# Mutating a nanobody against an Acinetobacter LysR regulator

The target is a LysR family transcriptional regulator from Acinetobacter.

Target sequence: MSLTSNELPDWKQLVLNRKEQLGSLQKVADELDYSRTSLSLALRDKYIGSTERLVKKVLAVLGKIECPYLKHEISSIDCQKYKERDAPTQNPAEMRHWRACQSCSIGCGQIKKKE

Starting nanobody, numbered sequentially along the chain: QVQLVESGGGPVEAGGSLRLSCAASGRTSLLLIWAWFRQAPGKEREFLSVLYPVFGMTSIADSVKGRFTMSRDPAKITVYLQMNGLKPEDTAVYYCAAGRSNVISVNPGRDKYDDWGQGTQVTVSS

Structure prediction before any mutation:
């Protein structure tokens, strides 16, 4: 019996995919600069504290977006920040960036979100 | 080792609809990107749509926007291409592709897809 990938939280799929690429969870933890023990507990929903920092770290390190405006890879968190920030009306260059993000089809950082 | 199998193709009259399915088996937990392509006789393979299940995001080519929709069954390892308002120009072999890339792009290069299906024929009569 197998669980489908759709039954796992999105950040966990990134971790599991990277684990398969690197060969061990320890190597993923090293890449994230994070305790292997804490990562394992969080994957199993056994971590007692907040996982918010871990999730941000996983998305920043393992989730990348090829930004069509900036023309290079950025983290999903940075993409979300650019898209969701208040309109920066006092800065013409940042306003151009903001407008580009409002029409962009990439839904930065919105994992498993459906309309 | 991922195998992709397309189904749902066949003959259809102009204006009709079809839903293509792509079922995956093997090490599917590694798949971070899914796409549909098509290839008409004598033409290059054309990108139609990409889906990133981890981020819940899709992109669709302008040529089929408004008529085609890509989706996923969250309970199965299956993606779909819903094709409405079919035209004779849509006649082609339709391919499912999937890969392990963790870099989101609106139109990823074909090198991002590690596995391809055998294709399913869609024939739209006038």
């Amino acid at each position: 019996m197998s669980l489908t990938s759709n039954e796992l939280p999105d950040w966990k799929q990134l971790v599991l995919n990277r684990k398969e690429q690197l060969g061990s969870l320890q190597k993923v933890a090293d890449e994230l600069d994070y305790s292997r023990t804490s990562l394992s507990l969080a994957l199993r929903d056994k971590y007692i504290g907040s996982t918010e920092r871990l999730v941000k770290k996983v998305l920043a390190v393992l989730g990348k977006i090829e930004c069509p405006y900036l023309k290079h890879e950025i983290s999903s968190i940075d993409c979300q920040k650019y898209k969701e920030r208040d309109a920066p009306t006092q800065n013409p260059a940042e306003m151009r960036h903001w407008r580009a993000c409002q029409s962009c089809s990439i839904g930065c950082g919105q994992i498993k979100k459906k309309e | 080792q991922v195998q992709l199998v397309e189904s749902g193709g066949g003959p259809v009259e102009a204006g009709g609809s079809l839903r293509l399915s792509c079922a995956a088996s093997g090490r599917t937990s590694l798949l971070l990107i899914w796409a549909w392509f098509r290839q008409a006789p004598g033409k290059e393979r054309e990108f139609l749509s990409v889906l990133y299940p981890v981020f819940g995001m899709t992109s669709i080519a302008d040529s089929v926007k408004g008529r085609f929709t890509m989706s996923r069954d969250p309970a199965k390892i299956t993606v779909y291409l819903q094709m409405n308002g079919l035209k004779p120009e849509d006649t082609a072999v339709y391919y499912c592709a999937a890969g392990r890339s963790n870099v989101i792009s609106v139109n990823p290069g074909r090198d991002k897809y590690d596995d391809w299906g055998q294709g399913t024929q869609v024939t739209v009569s006038s």

All structures and binding effects described here are computed, not measured.

## Round 1: L30T

Leu30, in the binder's CDR1 loop, rests against target Asn17 and Glu20, with a backbone hydrogen bond to Asn17. In predicted binding, L30T makes the nanobody superior to the starting design, and this variant becomes the reference.

Thr30 keeps the Asn17 contacts, touches target Leu16 and hydrogen-bonds to Glu20. Its hydroxyl probably suits this polar stretch of helix better than leucine's hydrocarbon.

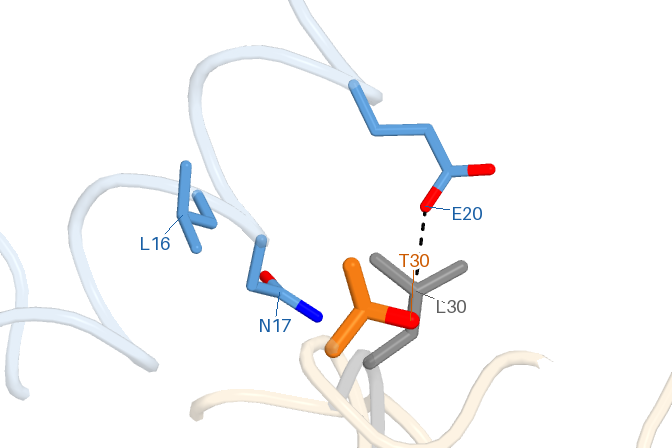
L30T beside target Leu16, Asn17 and Glu20, with the old side chain gray, the new one orange and target residues blue. Each close-up shows one of several predicted models, with close polar atoms joined by dashes; only those that persist from model to model count as bonds in the text.

## Round 2: R100T

In the reference, CDR3 residue Arg100 has a backbone hydrogen bond to target Asn17. According to the model, R100T likely diminishes binding, and arginine stays.

No reliable complex emerges. Threonine, branched close to the backbone, may disfavor the loop shape that this bond needs.

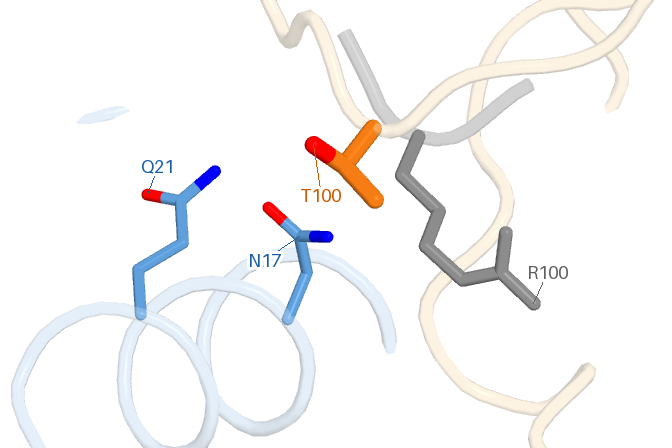
R100T with target Asn17 and Gln21.

## Round 3: L31Y/G56L/S105L

Leu31 in CDR1 grazes target Gln13, Gly56 in CDR2 has no lasting contact, and Ser105 in CDR3 touches and hydrogen-bonds to target Glu66. With L31Y/G56L/S105L, predicted affinity falls sharply, so the reference stands.

The model cannot place this variant with confidence. All three mutations add bulk, and any could crowd the interface.

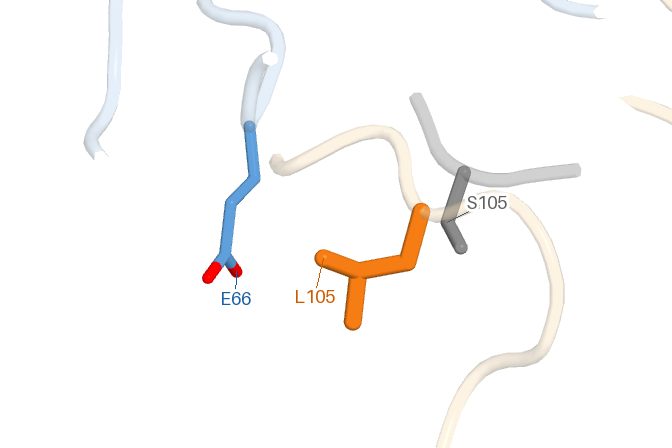
S105L with target Glu66.

## Round 4: V103D

Val103 in CDR3 lies against the target's strand residues Glu66 and Glu73. V103D is expected to make the binder far inferior to the reference, and is dropped.

The binding geometry is uncertain, but repulsion is a plausible cause: aspartate would bring a negative charge beside these glutamates.

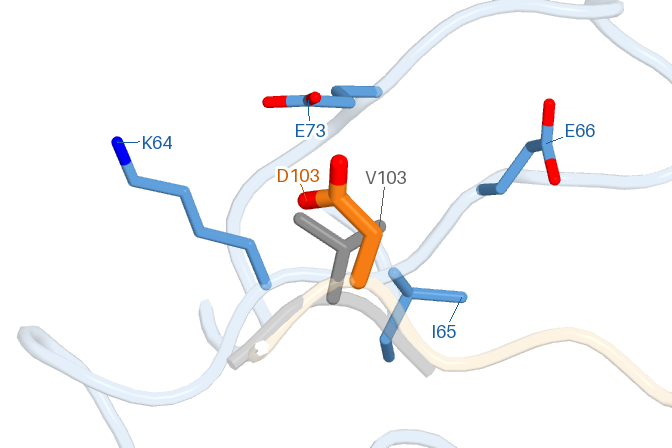
V103D laid onto the reference pose, with target Lys64, Ile65, Glu66 and Glu73.

## Round 5: V54Q/N102V/I104Y

Val54 in CDR2 contacts target Asp10, Leu14 and Ile111. In CDR3, Asn102 hydrogen-bonds to the target backbone at Leu62 and Lys64, while Ile104 pairs backbones with Lys64 and Glu66 and leans on Ile65. The model indicates that V54Q/N102V/I104Y likely weakens binding greatly, and none is kept.

No dependable structure separates the effects. Lost nonpolar packing and disturbed strand pairing are both possible.

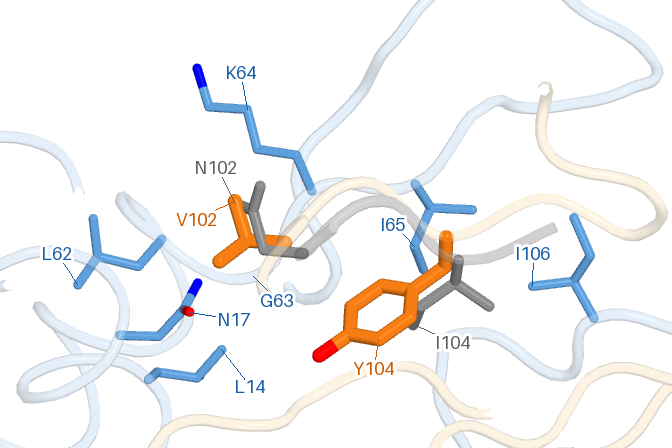
I104Y and N102V near target Leu62, Gly63, Lys64 and Ile65.

## Round 6: T30L/L31P/I104L

Thr30 bonds to target Asn17 and Glu20, Leu31 brushes target Gln13, and Ile104 pairs with the target strand. Through T30L/L31P/I104L, computed affinity falls steeply, leaving the reference in place.

The new contacts are uncertain. Undoing the favorable L30T probably contributes, while proline could distort CDR1 and leucine could fit the strand less well.

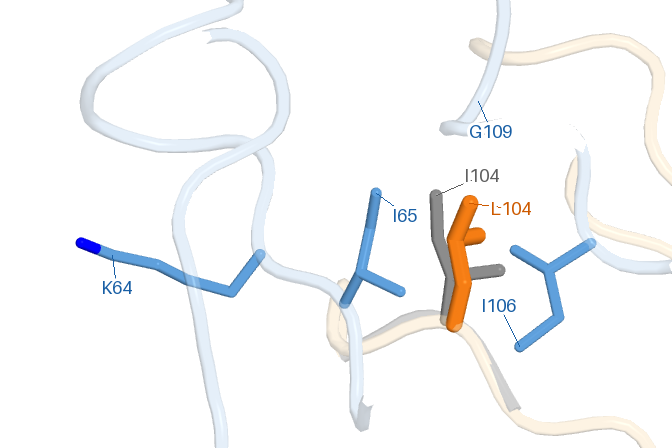
I104L with target Lys64, Ile65, Ile106 and Gly109.

## Round 7: T30I/L31E/S105T

Thr30 and Ser105 hydrogen-bond to target Glu20 and Glu66 respectively, and Leu31 just reaches target Gln13. T30I/L31E/S105T presumably leaves the binder inferior in modelled binding, and is set aside.

No convincing arrangement is found. Isoleucine lacks the hydroxyl of Thr30, but that loss cannot be separated from the other changes.

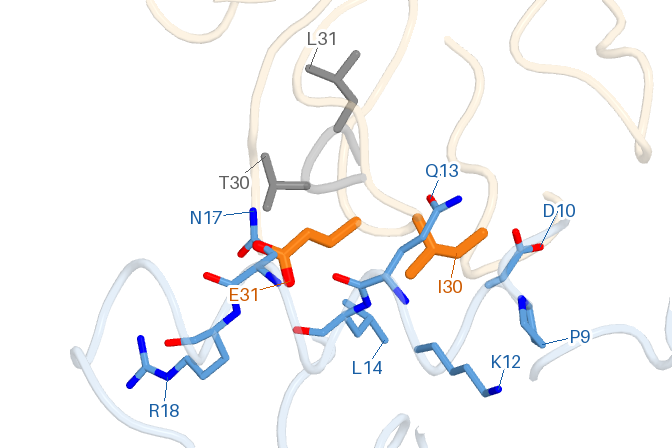
T30I and L31E laid onto the reference pose, near target Gln13, Leu14 and Asn17.

## Round 8: S29T/T30W/L32I

In CDR1, Ser29 skims target Leu8, Gln13 and Leu16; Thr30 meets target Leu16, Asn17 and Glu20; and Leu32 covers target Gln13, Leu14 and Asn17. By the model's account, S29T/T30W/L32I likely has little effect on binding, so the reference is unchanged.

Thr29 settles against target Leu8 and Trp30 against Leu16, while Ile32 loses Asn17. The hydrogen bonds of position 30 disappear, as does that from Asn102 to target Leu62. New nonpolar contact may offset these losses.

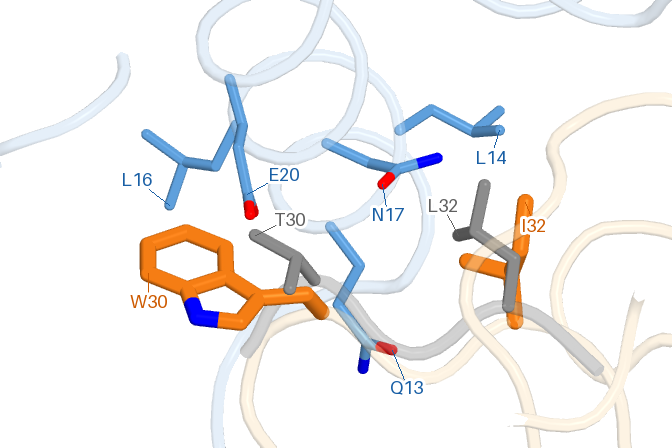
T30W and L32I with target Gln13, Leu14, Leu16, Asn17 and Glu20.

## Round 9: S105N

Ser105 both nestles against target Glu66 and hydrogen-bonds to it. When S105N modifies the binder, predicted affinity falls, and serine is retained.

Asn105 still makes a hydrogen bond but loses the packing, suggesting that a close fit to Glu66 also matters.

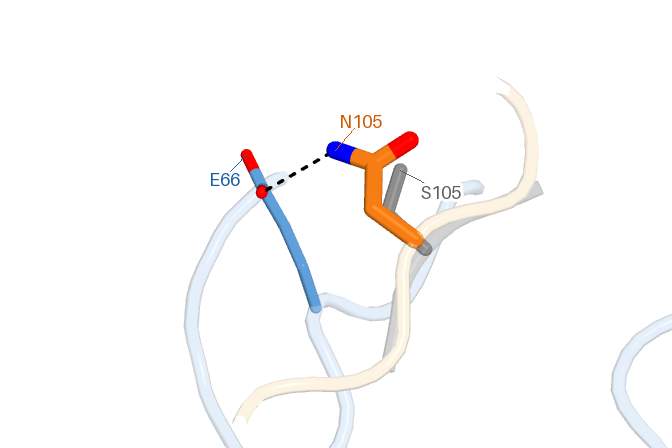
S105N with target Glu66.

## Round 10: T58S/S105R

Thr58 in CDR2 has no stable target partner, whereas Ser105 engages target Glu66. For predicted binding, T58S/S105R makes the binder superior, and it becomes the reference.

Arg105 lies along target Glu66 and forms salt bridges with it and Glu73; elsewhere, binder Thr28 gains a hydrogen bond to target Ser5. Since Ser58 still has no steady partner, complementary charge is the likelier explanation, although neither mutation is tested alone.

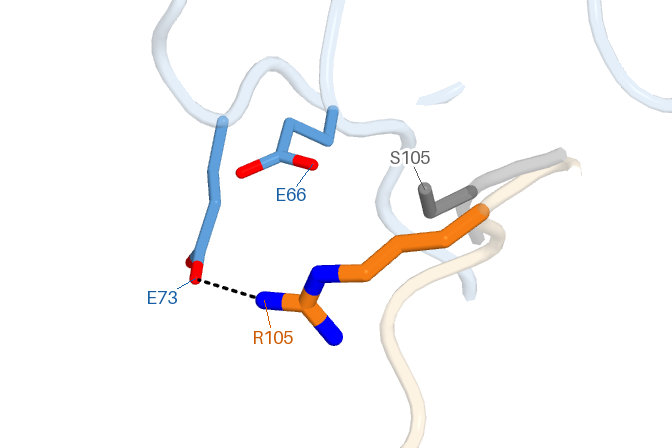
S105R with target Glu66 and Glu73.

## Round 11: T30I/L31N/P53G

Thr30 bonds to target Asn17 and Glu20, while Leu31 and CDR2 residue Pro53 only graze target Gln13 and Asp10 respectively. The calculation says T30I/L31N/P53G likely diminishes binding, so it is not carried forward.

The binder shifts. Asn31 meets target Asn17 and Phe55 gains target Asp10 and Leu59, but Ile30 and Gly53 make only glancing contact. Leu32 loses target Leu14, and Asn102 loses its backbone pairing with target Lys64. The losses apparently outweigh the gains.

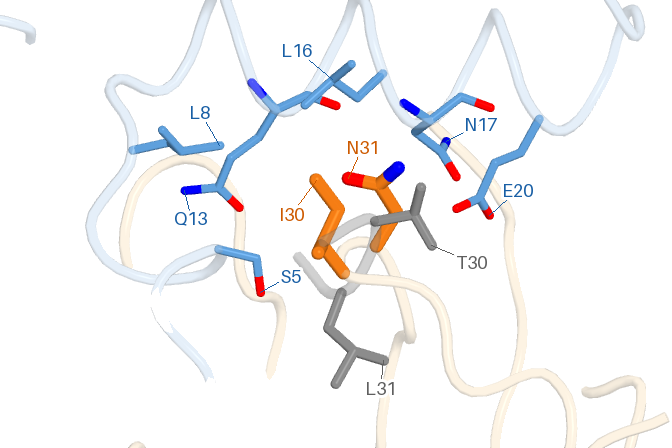
T30I and L31N near target Gln13, Leu16, Asn17 and Glu20.

## Round 12: L31I/L32F/P53L

Leu31 and Pro53 lightly touch target Gln13 and Asp10 respectively, and Leu32 sits on target Leu14 and Asn17. With L31I/L32F/P53L, computed affinity rises greatly, giving a new reference.

The binder repositions: Ile31 makes a backbone hydrogen bond to target Asn17, Phe32 covers target Leu14, and Leu53 presses against target Gln13 and Asn17. Ser29 gains hydrogen bonds to target Asn17 and Glu20. Arg27 trades its salt bridge for a bond to the Glu20 backbone, and Thr28 releases target Ser5. The larger side chains may seat the loops better along the helix, though the credit belongs to the whole set.

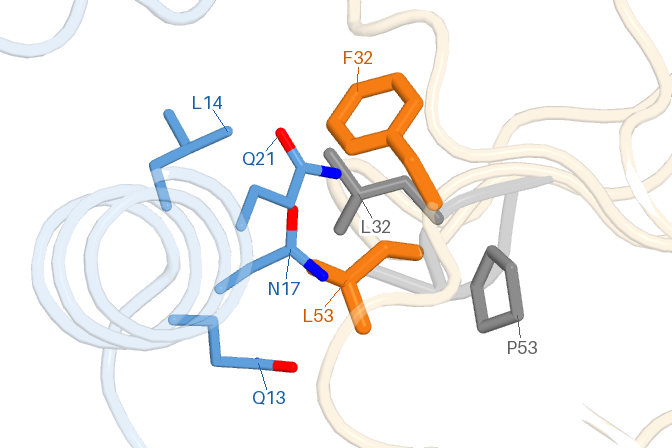
L32F and P53L with target Gln13, Leu14, Asn17 and Gln21, the old binder laid onto the new pose.

## Round 13: R27N/F32I/L53F

Arg27 in CDR1 bonds to the backbone of target Glu20, Phe32 contacts target Leu14, and Leu53 meets target Gln13 and Asn17. R27N/F32I/L53F is predicted to make a far inferior binder, and the reference holds.

Asn27 hydrogen-bonds to Glu20, but Ile32 and Phe53 scarcely reach the helix. Ser29 and Thr30 lose backbone bonds to target Asn17 and Gln21 respectively. Positions 32 and 53 remain hydrophobic, so shape probably matters too.

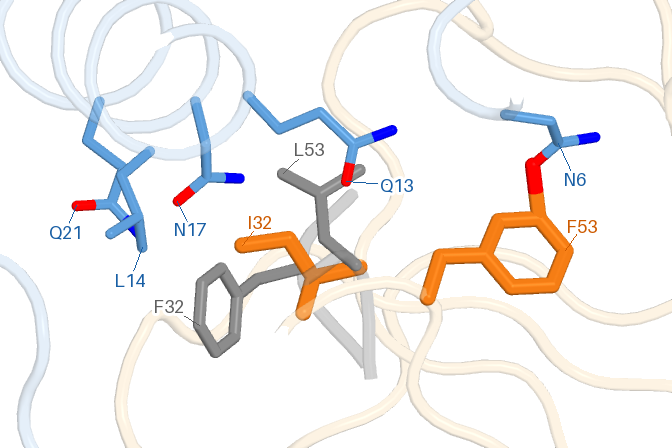
L53F and F32I near target Asn6, Gln13, Leu14 and Asn17.

## Round 14: T30S/F55I/V106F

Thr30 now contacts target Glu20 and Gln21. Phe55 in CDR2 sits among target Asp10, Leu59, Gly63, Ser76 and Ile111, pairing backbones with Gln110, and Val106 in CDR3 touches target Pro68 and Ile106. The model suggests that T30S/F55I/V106F likely diminishes binding severely, and it is discarded.

No trustworthy pose results. Isoleucine may underfill the space around position 55, or phenylalanine may overfill that around binder position 106.

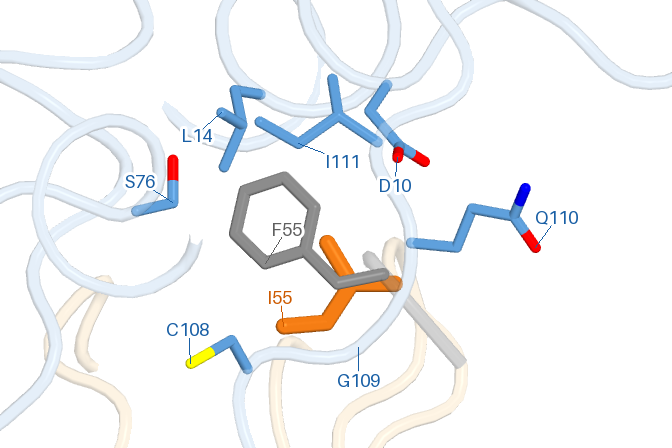
F55I laid onto the reference pose, near target Asp10, Ser76, Gln110 and Ile111.

## Round 15: L53Q/F55I/R105W

Leu53 rests on target Gln13 and Asn17, Phe55 occupies the site around target Leu59 and Ile111, and Arg105 forms a salt bridge with target Glu66. Through L53Q/F55I/R105W, expected affinity drops far below that of the reference, which is kept.

The variant cannot be placed reliably. Tryptophan cannot form the salt bridge, and F55I again accompanies a large loss, but no single cause is isolated.

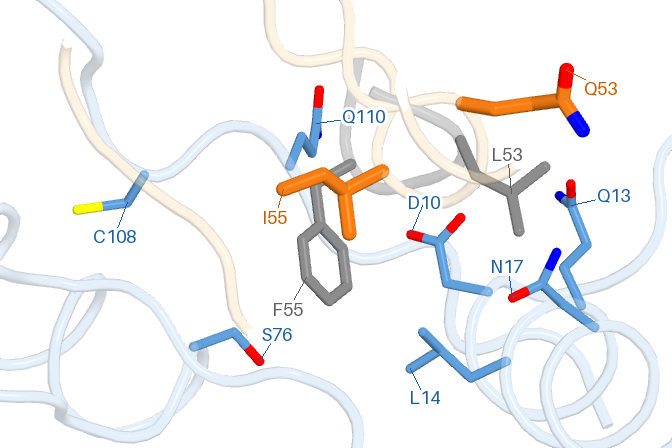
F55I and L53Q laid onto the reference pose, near target Asp10, Gln13, Asn17 and Ser76.

## What the target asks of a binder

The best design overall comes from round 12 and carries L30T/L31I/L32F/P53L/T58S/S105R. Its interface is modelled confidently, and its predicted binding far exceeds that of the starting nanobody.

Final sequence: QVQLVESGGGPVEAGGSLRLSCAASGRTSTIFIWAWFRQAPGKEREFLSVLYLVFGMSSIADSVKGRFTMSRDPAKITVYLQMNGLKPEDTAVYYCAAGRSNVIRVNPGRDKYDDWGQGTQVTVSS

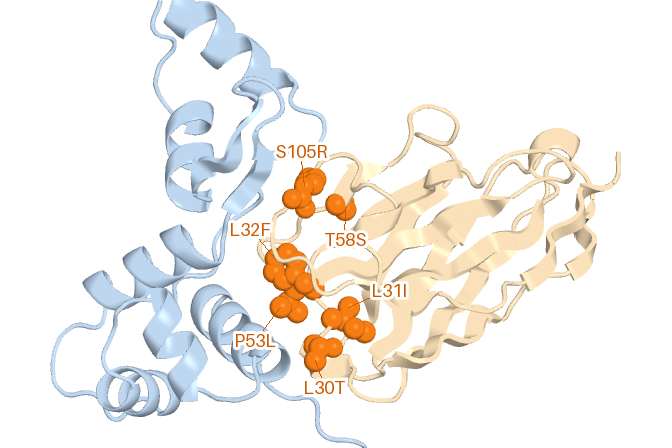
The whole final complex, with the target pale blue, the binder pale orange and side chains that differ from the start as orange spheres.

Along the target helix from Asp10 to Gln21, the predictions favor small hydrogen-bonding residues at binder positions 29 and 30, together with hydrophobic Ile31, Phe32, Leu53 and Val54. They also favor keeping aromatic Phe55, which reaches several target segments at once.

In CDR3, they favor retaining Arg100, the branched nonpolar Val103, Ile104 and Val106 around the backbone pairing with target Lys64 and Glu66, and a positive Arg105 facing Glu66.

They disfavor aspartate at binder position 103, threonine at 100 and asparagine at 105, each tested alone. With less certainty about the individual cause, they also disfavor combinations that replace Phe55 or Ile104, or that reshape the Phe32 and Leu53 pair.